Swapping side chains in a nanobody against a bacterial cupin protein

The target is a bacterial cupin type-2 domain-containing protein: MSGYSINIEEKTLAGNNFREVLYTTKRSQLVIMTLQPGEEIGLEHHDGHDQFIRVEAGEGVALLDGEEHKLEDGVAVVIPAGTEHNVINTSKTEPMRLYTLYTPPEHPDGIIHATKAEADEYERQHGH

The starting binder is a nanobody, numbered sequentially along its chain: QVQLVESGGGSVQAGGSLRLSCAASGVTSILNRMGWFRQAPGKQREFVAAIFLAVGKTYYADSVKGRFTITRDNAKNTMYLQMDSLKPEDTAVYYCNAKRWLNADDEEEYWGQGTQVTVSS

A model of the two together, with the target as the first chain:
Amino acid sequence: MSGYSINIEEKTLAGNNFREVLYTTKRSQLVIMTLQPGEEIGLEHHDGHDQFIRVEAGEGVALLDGEEHKLEDGVAVVIPAGTEHNVINTSKTEPMRLYTLYTPPEHPDGIIHATKAEADEYERQHGH
Amino acid sequence: QVQLVESGGGSVQAGGSLRLSCAASGVTSILNRMGWFRQAPGKQREFVAAIFLAVGKTYYADSVKGRFTITRDNAKNTMYLQMDSLKPEDTAVYYCNAKRWLNADDEEEYWGQGTQVTVSS
């Protein structure tokens, strides 16, 4: 395993999948996401993972233990393990495009969910 | 300026219901989020519920999930809090709150004067 290099800005801005895992190591997982207008990742917490998020395009809000953090192009969010969180696209018209790093990995390597509904169905089938 | 006026507070027995209203006036088109906070005697003000105005998404404090419902009427610039299954610990002054984000680092926040809710055991 020699590593992974990509123009993450271009890759994220070109994406349209709700979730797409790009690269996974033992300790890190790089994922891109597109949230359609009004869509959200969903309220959750990860007891065993820190999560970094960078917004490449869009507007919205991150809720971190109930605290509101406004999102716009260029904003970074670090979510410590155990923090209850959600990310919401608050635009009526524009997608929010972001990339995220899980430390350690959260999702199966190579998984793609085209829509929020597909991601939710996957979670139901696999006990999440 | 944005002005917020609450109404609908009062006294009720435990298990009862109340509906709070918050009327917004002035330049309300700039608002991104409206919500409710509450403060019991001797306690810090705490979050209750909020609604993101552009997309209608809502979120709630854990202590009120399933019992309280926030809604809005865009035509009247009015937000509501339906409070069901009220408990004595819900006794507090309830404040309407609104927020405008200028950008990620800069916001304006508006508060009403509050309305008293008292729940008797």

Every structure and every effect on binding described here comes from computation rather than experiment.

The first mutant, V55N in the binder's CDR2, is expected to be a much weaker binder than the start. Valine rests against the target's loop residues G38, T90 and S91, whereas the mutant cannot be placed reliably on the target. A polar amide probably suits this spot less well than a small, nonpolar branch.

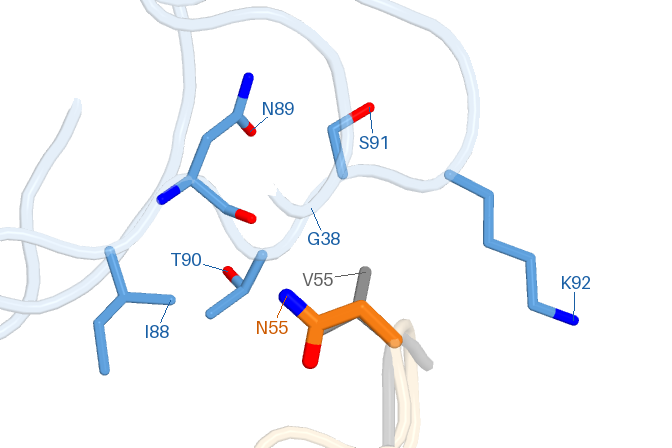
V55N is overlaid on the earlier pose, with the old side chain gray, the new one orange, and target residues including G38, T90 and S91 blue. Each close-up shows one of several predicted models, with close polar atoms joined by dashes; a bond that most other predictions lack is treated as absent in the text.

Y59P, also in CDR2, brings a large predicted loss. Tyrosine lies against target L63 and E68 and hydrogen-bonds to E68, but with proline the binding position becomes uncertain. Proline removes both ring and hydroxyl, and may also distort the backbone.

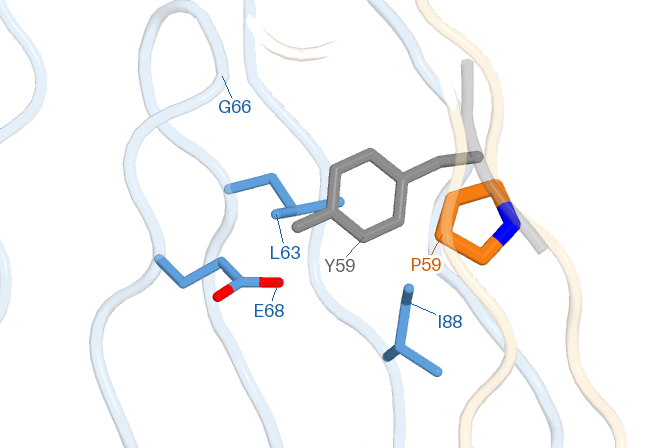
Y59P is shown with target L63, G66, E68 and I88.

With R33G in CDR1, predicted affinity is far lower. Arginine forms a salt bridge with target E68, and the glycine mutant yields no dependable complex. Losing that charge pairing is the likely cause.

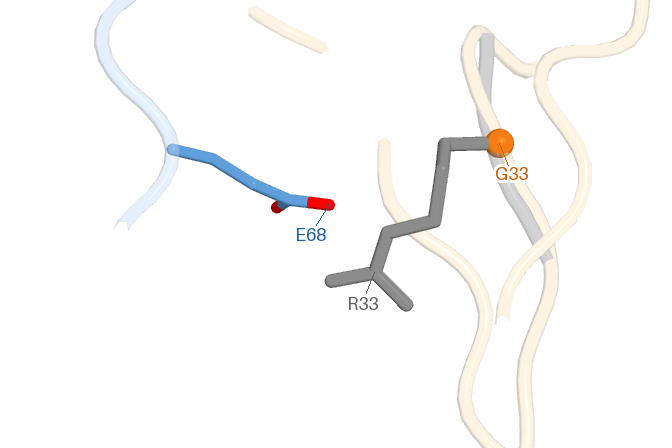
R33G is overlaid on the earlier pose beside target E68.

Combining R33I with Y59L sharply reduces predicted binding. Neither nonpolar side chain can supply the original salt bridge or hydrogen bond to target E68, and no trustworthy pose emerges. The share of each swap cannot be separated.

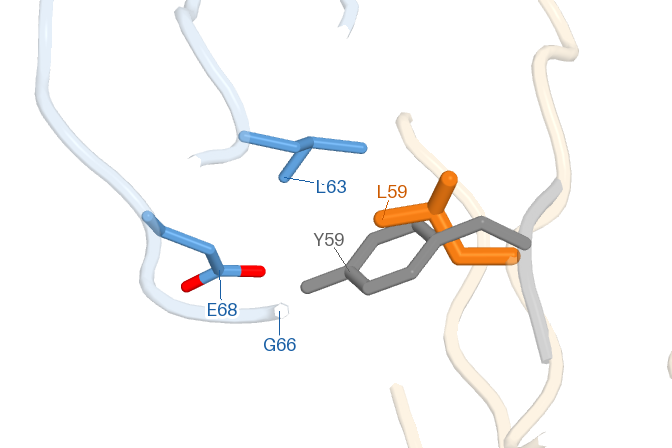
Y59L is overlaid on the earlier pose near target L63, G66 and E68.

E107Y in CDR3 gives a predicted gain and replaces the start as the current lead. Neither side chain touches the target consistently, and elsewhere binder A104 loses its contact with target K70. The contacts do not explain this gain.

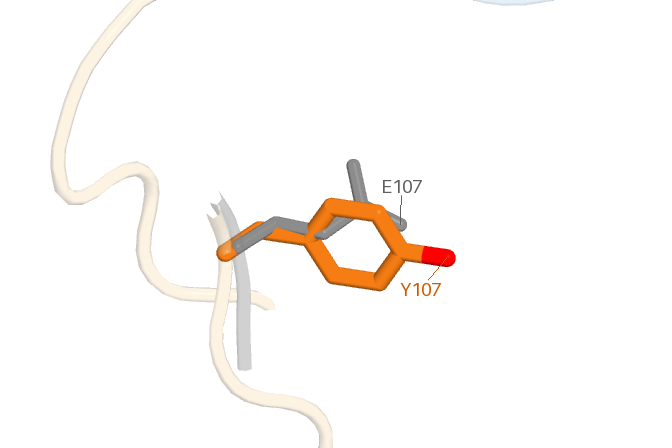
E107Y is shown with no target residue near enough to draw.

Adding K57I in CDR2 improves predicted binding, so the current lead now carries both swaps. Lysine lies against target E40 and I88 and forms a salt bridge with E40, while isoleucine keeps only the I88 contact. A compact hydrophobic side chain beside I88 may be worth more than the charge pair, since ordering a flexible lysine and stripping its water both have a cost.

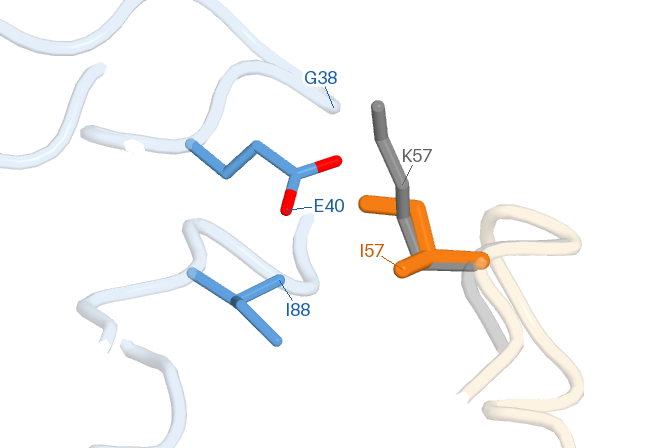
K57I is shown with target G38, E40 and I88.

The mutant pairing I57L with A104N in CDR3 is expected to be a far weaker binder than the current lead. Before the swaps, binder I57 touches target I88, and binder A104 sits against target E72 with a backbone hydrogen bond. Afterwards the pose is unreliable. Either leucine's different branching or asparagine's added size and polarity could be responsible.

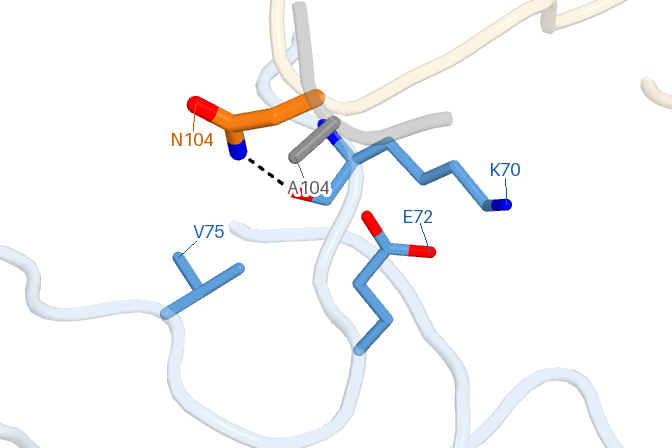
A104N is shown with target K70, E72 and V75.

For N32D in CDR1 together with A104H, predicted affinity is higher, and both join the current lead. Binder position 32 makes no lasting target contact with either side chain. Histidine keeps the backbone hydrogen bond to target E72 but rests on target V75 instead of E72, while binder I57 gains contact with target E40. Reaching the nonpolar V75 is a plausible benefit, though neither swap is tested alone.

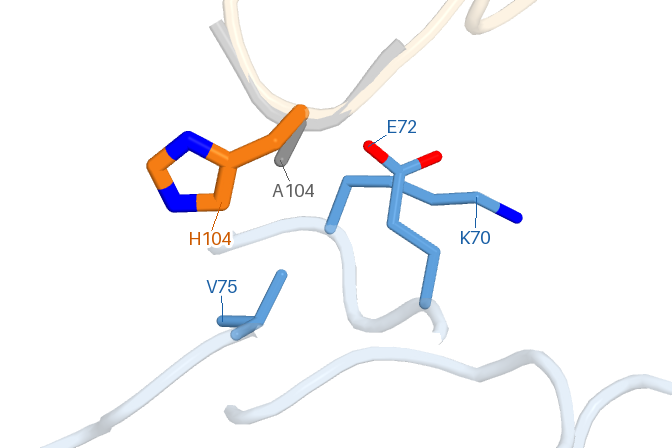
A104H is shown with target K70, E72 and V75.

Y59W produces a predicted loss. Tryptophan still covers target L63 and E68 and also reaches G66, but the hydrogen bond to E68 disappears. The broader ring apparently does not compensate for tyrosine's well-placed hydroxyl.

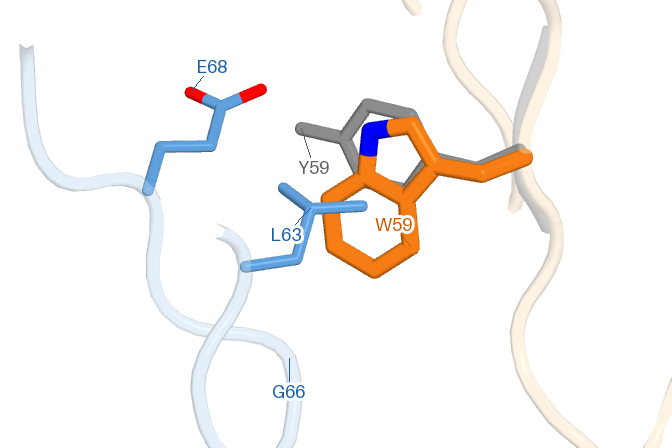
Y59W is shown with target L63, G66 and E68.

When R33Q accompanies K99P in CDR3, predicted binding is greatly reduced. Both original residues form salt bridges with target E68, and the mutant has no convincing placement. The swaps remove both positive partners of that carboxylate, and proline may additionally bend the loop.

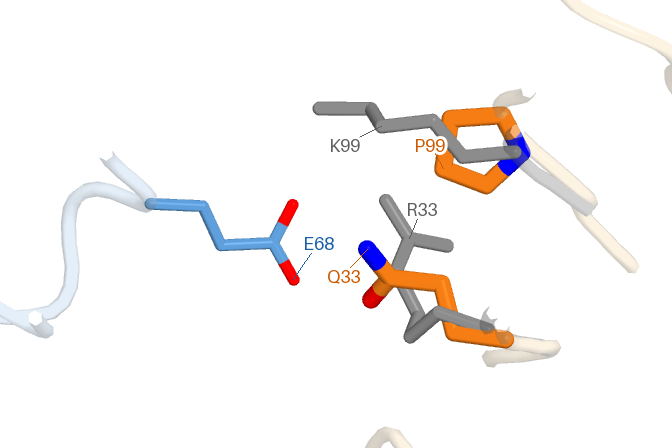
R33Q and K99P are overlaid on the earlier pose beside target E68.

K99M on its own gives a large predicted loss. Methionine resembles lysine in length but is uncharged, and the salt bridge to target E68 dwindles to a glancing contact. Binder F52 now touches E68, while binder W101 loses contact with target V61. This suggests that the charge at binder position 99 matters even with R33 present.

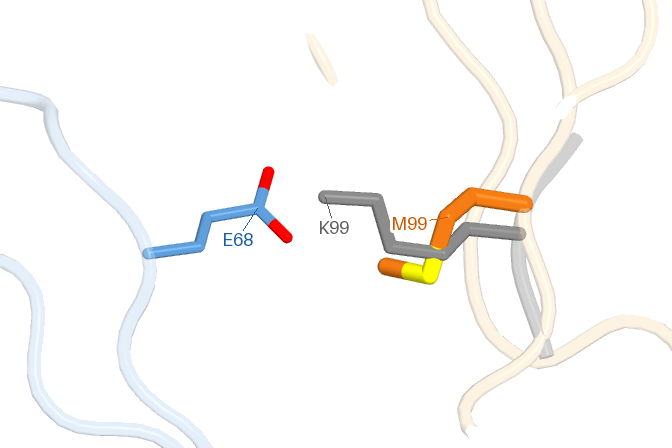
K99M is shown with target E68.

The R33D mutant has much lower predicted affinity. A negative side chain replaces the arginine that pairs with target E68, and the complex can no longer be modelled with confidence. Repulsion may contribute, although the glycine mutant suggests that losing arginine is damaging enough.

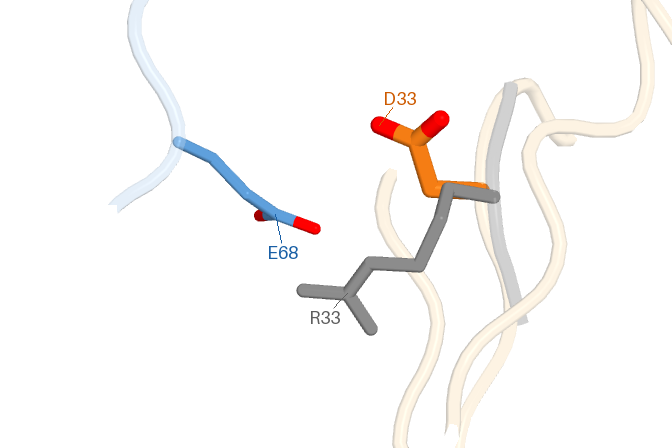
R33D is overlaid on the earlier pose beside target E68.

Together, F52A in CDR2 and N103S in CDR3 cause a large predicted loss. Phenylalanine covers target V61, I88 and T90, whereas asparagine only grazes target K70 and E72. The mutant finds no reliable position. Removing the ring from its largely nonpolar patch is the likelier cause, but no mutant isolates it.

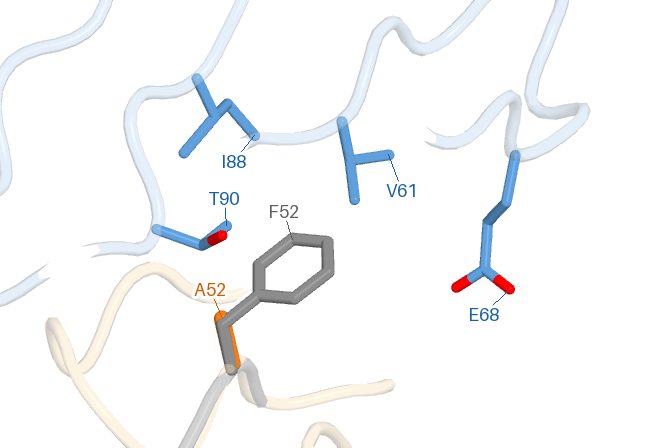
F52A is overlaid on the earlier pose near target V61, E68, I88 and T90.

With W101Y in CDR3, the nanobody is expected to be a much weaker binder. Tryptophan lies across target V61, E68 and K70. Tyrosine retains the V61 and K70 contacts and trades packing against E68 for a hydrogen bond. That bond seems a poor substitute for the broad face of the indole ring.

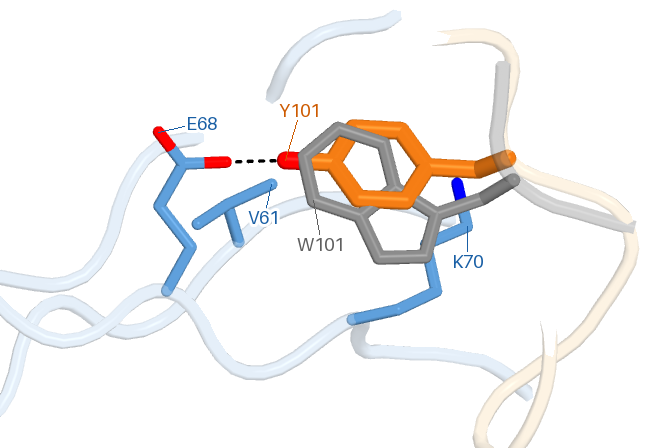
W101Y is shown with target V61, E68 and K70.

Pairing W101F with H104A makes predicted affinity far lower. Phenylalanine touches the same target residues as tryptophan, but with a smaller ring. Alanine keeps the backbone hydrogen bond to target E72 and rests on that residue again, giving up target V75. Reduced surface coverage at either position could explain the loss.

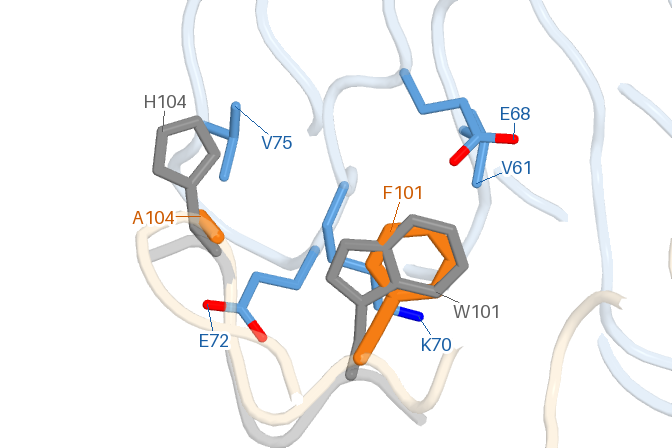
W101F and H104A are shown with target V61, E68, K70, E72 and V75.

V55N combined with Y59H strongly reduces predicted binding. In the current lead, valine contacts target G38, T90 and K92, and asparagine exchanges these for a hydrogen bond to the backbone of target N89. Histidine preserves tyrosine's contacts, including the hydrogen bond to target E68. Elsewhere, binder K65 gains a salt bridge with target E84, and binder F52 loses target T90. The earlier result for V55N alone suggests that this swap contributes here too, with new polar contacts failing to offset lost packing.

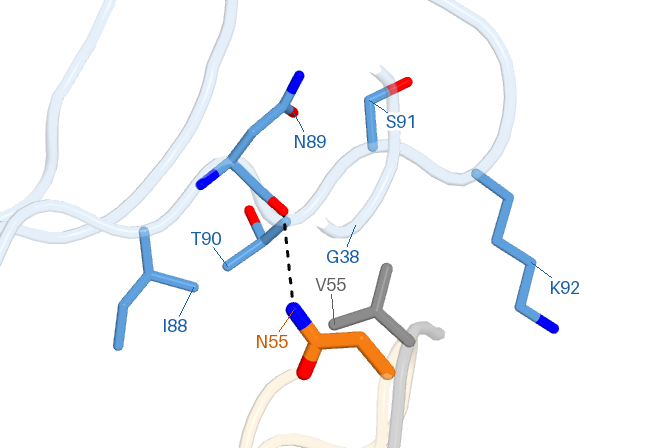
V55N is shown with target residues including G38, N89, T90 and K92.

I57N with Y59L brings a large predicted loss. Asparagine stays against target I88 and forms hydrogen bonds to target E40 and the backbone of G38, replacing isoleucine's packing on E40. Leucine keeps target L63 but loses both the packing and the hydrogen bond with E68. That lost grip may outweigh the new bonds, though either swap could be at fault.

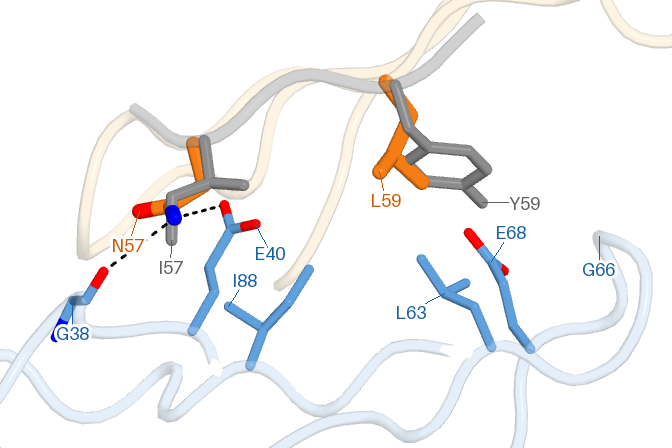
I57N and Y59L are shown with target G38, E40, L63, G66, E68 and I88.

The best design overall carries N32D, K57I, A104H and E107Y. Its interface is modelled with confidence, and it is expected to be a much stronger binder than the start.

Its sequence is: QVQLVESGGGSVQAGGSLRLSCAASGVTSILDRMGWFRQAPGKQREFVAAIFLAVGITYYADSVKGRFTITRDNAKNTMYLQMDSLKPEDTAVYYCNAKRWLNHDDYEEYWGQGTQVTVSS

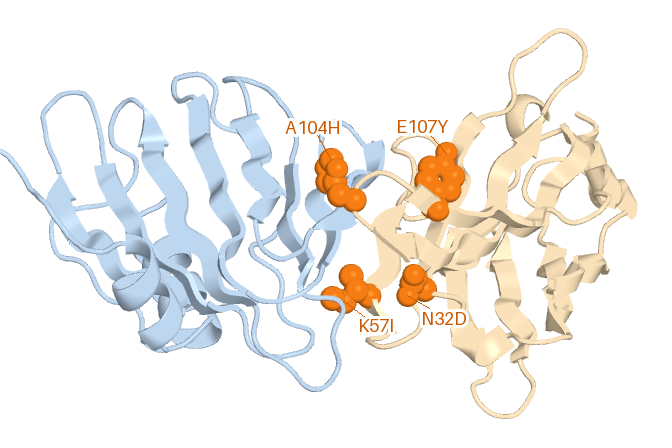
The final complex shows the target in pale blue, the binder in pale orange, and the side chains changed from the start as orange spheres.

The predictions favor a binder that surrounds target E68 with positive charges from R33 and K99 and a hydrogen bond from Y59. Around this polar center, they favor close packing: binder W101 across target V61, E68 and K70, binder V55 against the target's G38 and T90 loops, and probably binder F52 over target V61, I88 and T90. At binder position 57, isoleucine beside target I88 is preferred to lysine. Binder H104, which reaches target V75, is favored in combination with D32, and binder Y107 helps for reasons the contacts do not reveal.

The predictions argue against removing the charged partners of target E68, putting proline or tryptophan at binder position 59, shrinking the ring at 101, or placing asparagine at 55. They also discourage giving up close packing merely to gain a hydrogen bond.